The target was a cupredoxin domain-containing protein from Pontibacter: MKNTLLLLCCLTLLNGLLPSFGSSSLGSHRVEIVQMRFQPAELSVKKGDTVVFVNKDVVTHNVTEESGKSWKSPALASGESWIVVVSRTSDYYCSFHPMMKGKILIE

The starting binder was a nanobody, numbered here sequentially along its chain: QVQLQESGGGLVQAGGSLRLSCAASGSLGDKVFWTWYRQAPGKQREWVATMDYRNVALYASSVEGRFTLSRDNAKNTVYLQMNSLKPEDTAVYYCNLQQGNTQYWGQGTQVTVSS

A model of the two together, with the target as the first chain:
């Protein structure tokens, strides 16, 4: 069944409420790097959850936590991934392409 | 220093199954992450699956439902059970382990699925 949940098009009149799919219920989440963007660009997780960044672009990227620099990946070639355990709300970016930004929110 | 050794690759007919193993030697800490990648000739490396330190697994959509990660902590070994294999699963499969900011790579094991 689609959460048709899906046809929600503009239904979510509870005003932009996006359905949360079960990916976060297991405590591990994927962020893809594609077309010079992080997808999703904003991700809500629980404290201690894992985020796996997967580079699906043809060019090299990284992921760098902005303020405390509590985590910074090495350069990730196409197809490579890097994993972080998230303990606080974090803004991050690709240091090779600083306009590429993402956010992880702790619920 | 961590060293990884993959095993379990081979030739199998479409629809068949294989189980890959990746054994780590050396000191492992509490928070380690196991990842399988694969690379077919002439193609980009593809992320296949990751098991986090709490034994929660994520899979690429191309393998979800067919591949299963598991591990044996006593042996510092992770397994990739591959069922319902398809010719497009043919690749060299690489094991990767991340500990902190450091990643370790195995040398790969060939999986060939004949049609």
């Amino acid at each position: 069944m689609k959460n048709t949940l899906l046809l929600l098009c503009c239904l979510t009149l509870l005003n932009g409420l996006l359905p949360s799919f079960g990916s976060s219920s297991l405590g591990s989440h994927r962020v893809e790097i594609v077309q010079m963007r992080f997808q999703p660009a904003e991700l809500s997780v629980k404290k201690g959850d894992t985020v796996v960044f997967v580079n699906k672009d043809v060019v090299t990227h990284n992921v760098t936590e902005e303020s405390g620099k509590s985590w910074k990946s090495p350069a990730l070639a196409s197809g490579e991934s890097w994993i972080v355990v998230v303990s606080r709300t974090s803004d991050y970016y690709c240091s090779f392409h600083p306009m590429m930004k993402g956010k992880i929110l702790i619920e | 220093q961590v060293q990884l050794q993959e095993s379990g690759g081979g030739l199998v007919q479409a629809g068949g199954s294989l189980r890959l193993s990746c054994a780590a030697s050396g000191s492992l800490g509490d928070k380690v992450f196991w990842t399988w990648y694969r690379q077919a000739p002439g193609k980009q490396r593809e992320w296949v699956a990751t098991m986090d330190y709490r034994n929660v697994a994520l899979y690429a959509s191309s393998v979800e439902g067919r591949f299963t990660l598991s591990r044996d902590n006593a042996k510092n070994t992770v397994y990739l059970q591959m069922n319902s294999l398809k010719p497009e699963d043919t690749a060299v499969y690489y094991c990767n382990l991340q500990q902190g900011n450091t990643q370790y790579w195995g040398q790969g094991t060939q999986v060939t699925v004949s049609s």

The site lay mostly on the target's β-strands, taking in S28 to R30, T50, V52, V54 and the stretch from S78 to V85. The nanobody met it with both its CDR loops and its framework. All structures and binding effects described here are computational predictions, not measurements.

The first design made the edit L58R in CDR2, where leucine had rested against target S28, H29, R30 and V52. It ranked far lower than the starting baseline. No reliable binding pose emerged, perhaps because arginine brought a positive charge next to target R30 and disrupted a close nonpolar fit.

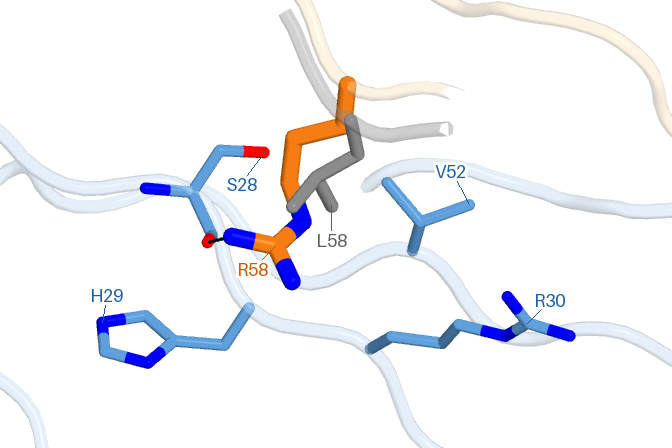
L58R beside target S28, H29, R30 and V52, overlaid on the earlier pose, with the old side chain gray, the new one orange and the target blue. Only one of the repeated predictions is pictured each time, with dashes for its possible hydrogen bonds; the discussion ignores those that don't recur across predictions.

V32L lengthened a CDR1 side chain that had no consistent contact with the target. This design ranked higher and became the baseline. Leucine made no consistent contact either, so the gain may have come indirectly, through the shape of the loop.

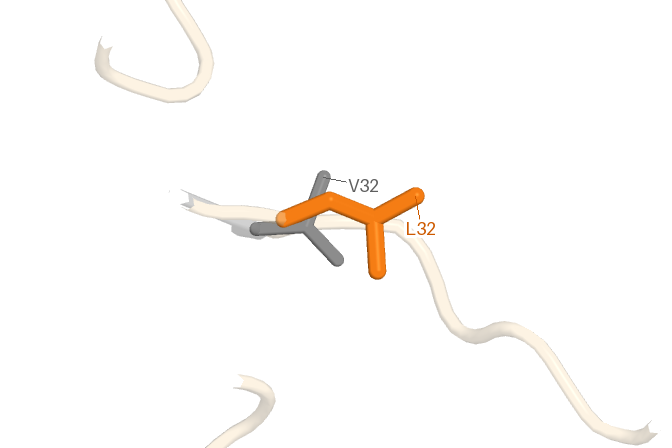
V32L, with no target residue near enough to draw.

In CDR3, Q98A shortened a glutamine that lay against target I83 and hydrogen-bonded to its backbone. The ranking fell sharply. The nanobody shifted to another pose, with alanine against target F96. Glutamine's amide can pair with an exposed strand backbone, which probably helped fix the original placement.

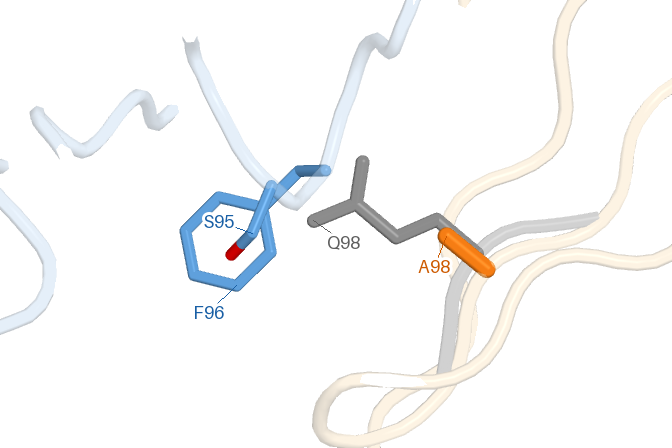
Q98A near target S95 and F96, with the old binder overlaid on the new pose.

R54Q/L58I paired another substitution for the leucine with removal of an arginine that had a salt bridge to target D49 and hydrogen bonds to target T50 and the G27 backbone. The pair ranked far lower, with no dependable pose. Either the lost charge or isoleucine's different branching could have been responsible.

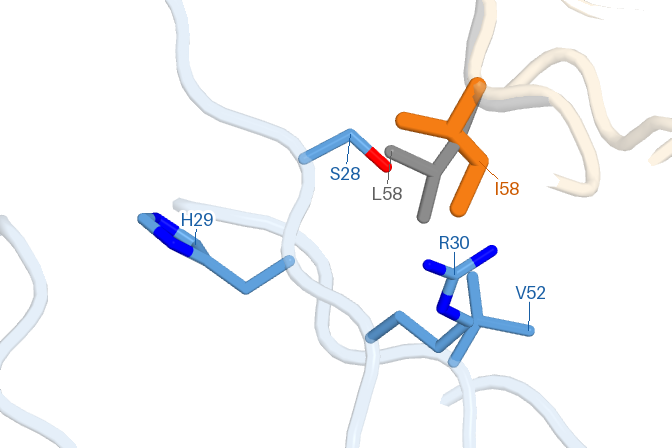
L58I overlaid on the earlier pose, beside target S28, H29, R30 and V52.

Next came F33L/Q98G/Q103H. F33 in CDR1 had covered target T50, I83 and V85, while Q98 and Q103 in CDR3 hydrogen-bonded to the backbones of target I83 and S81. The design ranked lower. In its altered pose, L33 met target F96, H103 engaged target S95, F96 and P98, and G98 had no lasting contact. Losing both glutamines may have released the original strand.

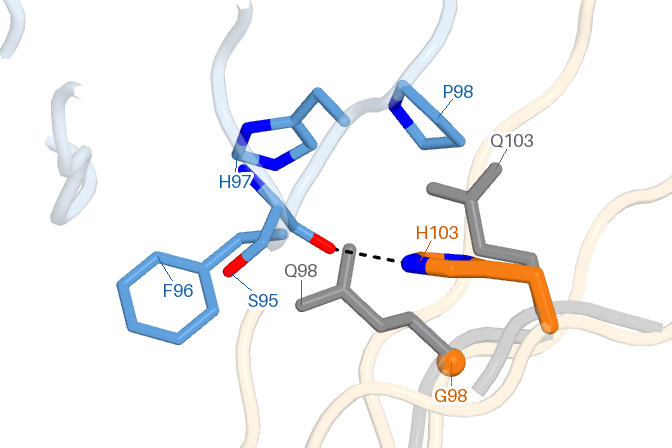
Q103H and Q98G near target S95 to P98, with the old binder overlaid on the new pose.

F33T/D52K/Q103I changed the same phenylalanine and Q103, along with a CDR2 aspartate that touched and hydrogen-bonded to target T50. It ranked well below the baseline and yielded no credible pose. Reversing the aspartate's charge was one plausible cause among several.

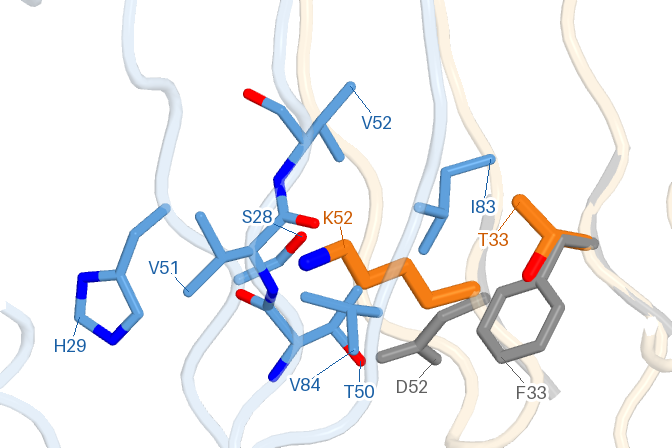
D52K and F33T overlaid on the earlier pose, near target S28, T50, V52 and I83.

T50R replaced the binder's own T50, a CDR2 residue nestled against target V52 and I83. This too ranked far lower. Arginine still touched I83 and hydrogen-bonded to target S81, and new contacts formed with target P74, E80 and W82. However, binder Y37 lost a hydrogen bond to S81, and binder W47 left target R30 and V54. The long side chain probably pried the framework away.

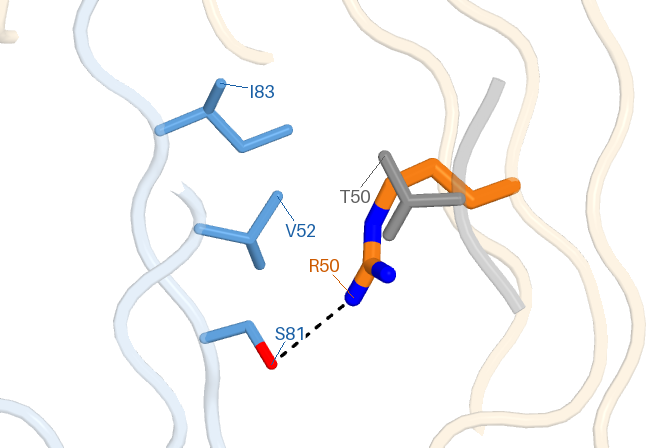
Binder T50R among target V52, S81 and I83.

D52N/Y53L/Q98V altered the binder's partners for target T50 and I83, plus a CDR2 tyrosine that only grazed target G48 and V85. A large drop in rank followed, and the pose became uncertain. Valine's side chain cannot make Q98's hydrogen bond, though the other edits may also have contributed.

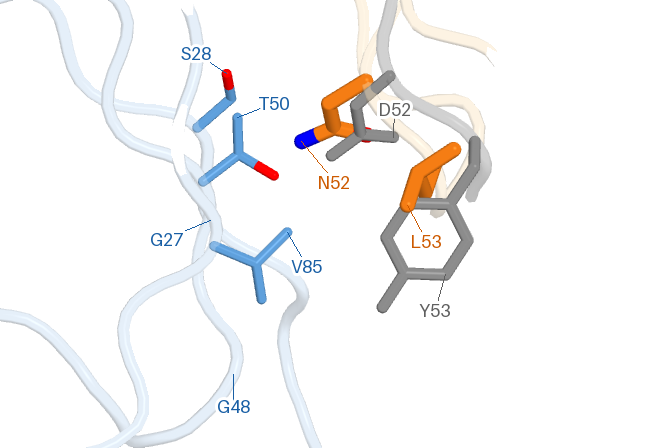
D52N and Y53L overlaid on the earlier pose, near target G48, T50 and V85.

F33I/D52N/L58R changed side chains spanning the site from target S28 through T50 to V85. It ranked far lower, without a trustworthy pose. L58R had done that alone, so little could be learned about its companions.

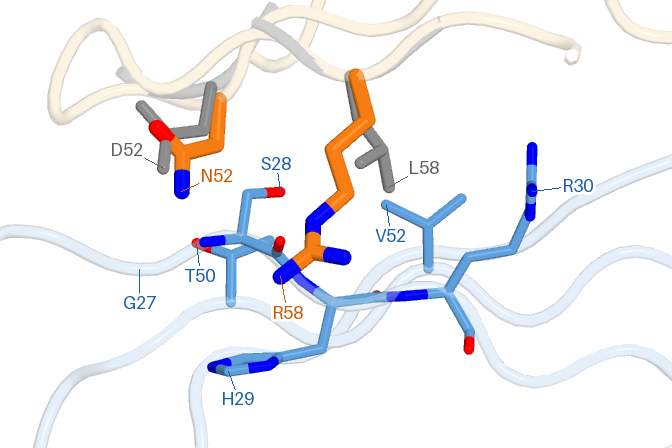
L58R and D52N overlaid on the earlier pose, near target S28, R30, T50 and V52.

F33G/Y53F/Y59F removed the ring over target T50, I83 and V85 and took the hydroxyls off two CDR2 tyrosines. Y53 had brushed target G48 and V85, and Y59 had used its backbone to hydrogen-bond to target R30. The design ranked higher and was carried forward as the baseline.

G33 only skimmed I83, but F53 now lay against I83 and V85, and F59 kept the backbone bond. Binder Y37, D52 and N101 gained contacts with target G79, S28 and K72, respectively, while binder R54 lost its salt bridge. Clearing position 33 may have let F53 settle onto the hydrophobic patch, though no edit was tested alone.

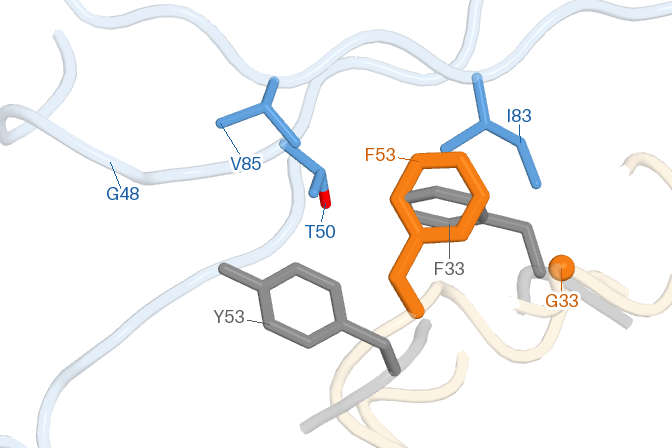
Y53F and F33G near target G48, T50, I83 and V85.

V56D/A57T/F59Y was confined to CDR2, where V56 leaned on target S28, A57 had no regular contact and F59 bonded to target R30. It ranked far below the new baseline, and no convincing pose was found. Tyrosine had made the same backbone bond earlier, making it the least likely cause.

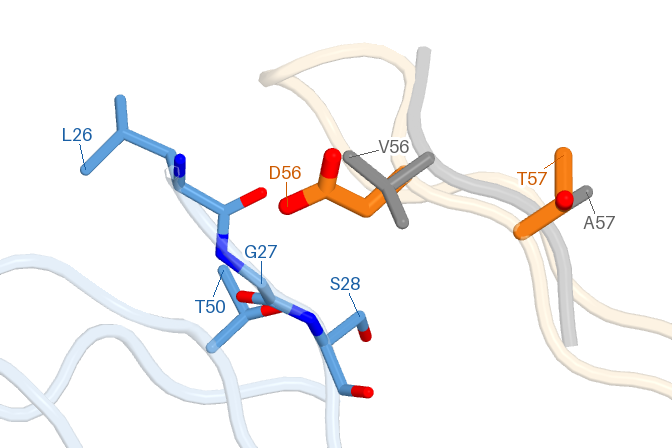
V56D and A57T overlaid on the earlier pose, near target L26, G27, S28 and T50.

V56D was then tried alone, replacing the valine beside target S28. Again the rank dropped steeply and the pose was unresolved. In this background, the aspartate was enough to upset the predicted binding, possibly because its charge was poorly accommodated.

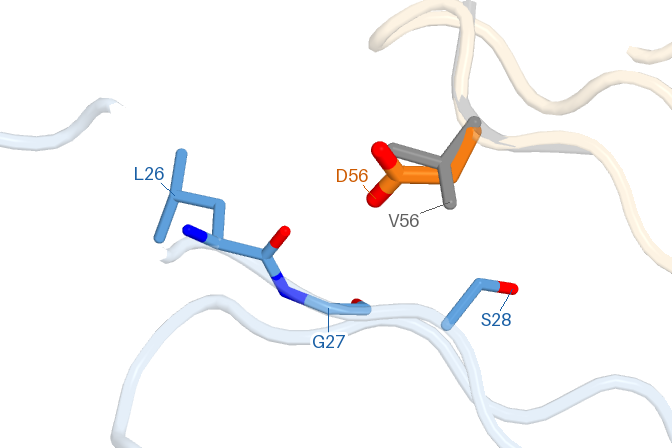
V56D overlaid on the earlier pose, beside target L26, G27 and S28.

V56P/Q103S changed that valine and the glutamine bonded to the target's S81 backbone. The result ranked far lower, with no reliable placement. Proline might have distorted CDR2, or serine might have been too short to reach S81.

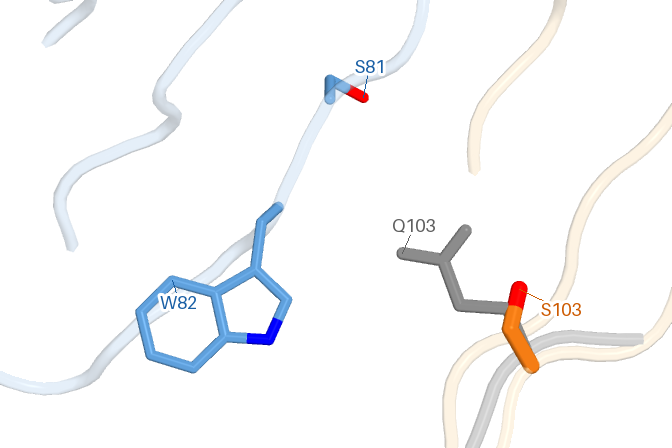
Q103S overlaid on the earlier pose, beside target S81 and W82.

R54Q/L58R revisited the leucine over target S28 to R30 and V52, along with R54, which now touched target L26 and hydrogen-bonded to the target's G48 backbone. It ranked much lower and gave no dependable pose, consistent with the earlier L58R designs.

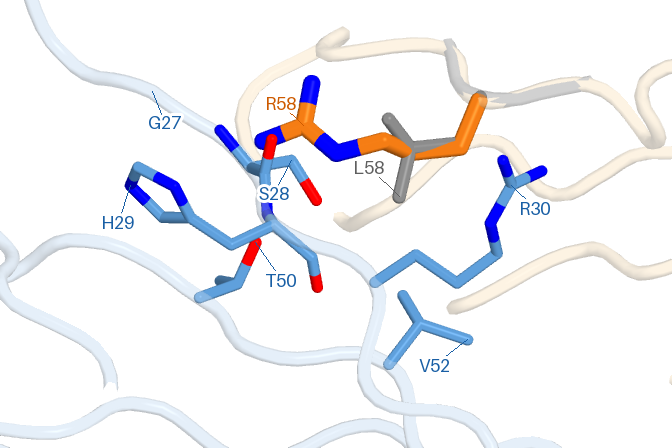
L58R overlaid on the earlier pose, near target S28, H29, R30 and V52.

R54I changed only the arginine reaching target L26 and G48. The design fell far below the baseline, its pose undetermined. Arginine thus seemed to matter even without its salt bridge, probably for its reach and ability to donate hydrogen bonds.

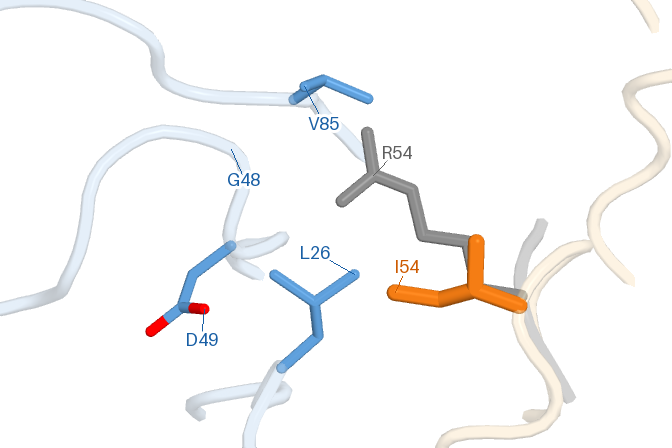
R54I overlaid on the earlier pose, near target L26, G48, D49 and V85.

T35F/Q103L enlarged a CDR1 threonine in light contact with target S81 and I83, and replaced the glutamine bonded to S81. It ranked far lower. F35 pressed against target S81, W82 and I83, binder Q98 gained contact with W82, and L103 met target P74. But binder D52, F53 and N101 lost interactions with target S28, I83 and W82, respectively. The ring may have crowded the interface, and leucine could not preserve Q103's hydrogen bond.

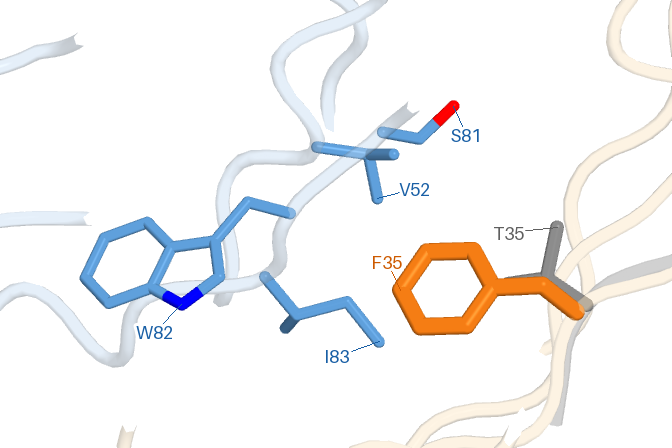
T35F among target V52, S81, W82 and I83.

T50S/R54I/Q98G changed the binder's threonine against target V52 and I83, its arginine at L26 and G48, and its glutamine at I83. The ranking was far lower. The nanobody moved, placing S50 on target M36, I54 loosely by target T60, and G98 loosely by target S95, F96 and P98. Too little probably remained to hold the original pose.

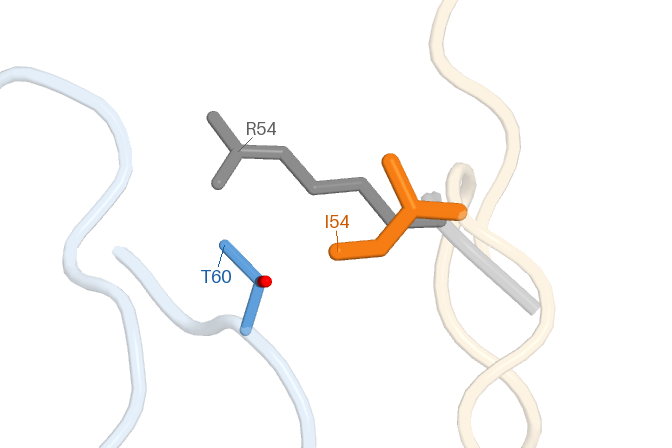
R54I near target T60, with the old binder overlaid on the new pose.

K31I/V56D combined replacement of a CDR1 lysine that had no stable target contact with replacement of the valine on target S28. This design ranked higher and became the baseline. I31 stayed clear of the target, and D56 only brushed target L26, G27 and S28. Binder L32 now reached target I83, and Q98 and Q103 lay against target W82, while binder D52, F53 and N101 lost contacts with target S28, I83 and K72. Since V56D alone had ranked far lower, K31I made the difference, perhaps by rearranging CDR1. The contacts did not show how.

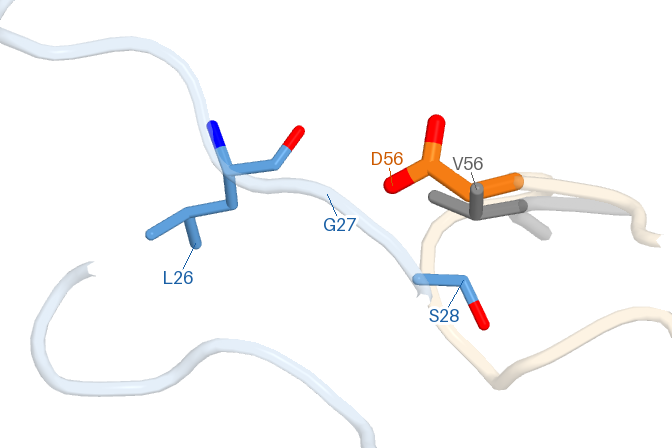
V56D beside target L26, G27 and S28.

That design was the best overall. Carrying K31I/V32L/F33G/Y53F/V56D/Y59F, it ranked far higher than the start and had a confidently predicted interface: QVQLQESGGGLVQAGGSLRLSCAASGSLGDILGWTWYRQAPGKQREWVATMDFRNDALFASSVEGRFTLSRDNAKNTVYLQMNSLKPEDTAVYYCNLQQGNTQYWGQGTQVTVSS

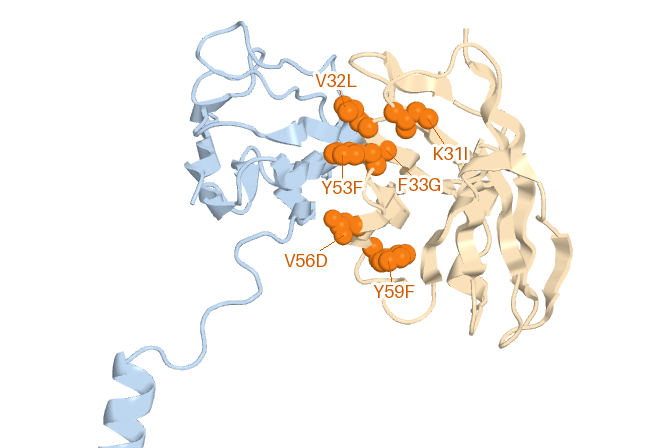
The final complex, with the target pale blue, the binder pale orange and the changed side chains as orange spheres.

For this target, the predictions favor a binder that hydrogen-bonds to the backbone at S81 and I83 and covers the neighboring hydrophobic side chains. Glutamines at binder positions 98 and 103 supplied those bonds, with the evidence clearest for Q98. Binder L32 and F53 covered target I83 and V85, and a compact threonine at binder position 50 fitted against target V52 and I83. In CDR2, the predictions also favor leucine at 58 and arginine at 54, and every baseline kept the binder's D52 bonded to target T50. The framework, never edited, contributed Y37, Q44 and R45 along target S78 to S81, and W47 against target R30 and V54.

The changes to avoid are arginine at binder positions 50 or 58, isoleucine at 54, loss of the Q98 amide and possibly a bulky ring at 35. Other choices may depend on their companions: glycine at 33 was seen only with Y53F/Y59F, and aspartate at 56 was favored only alongside isoleucine at 31.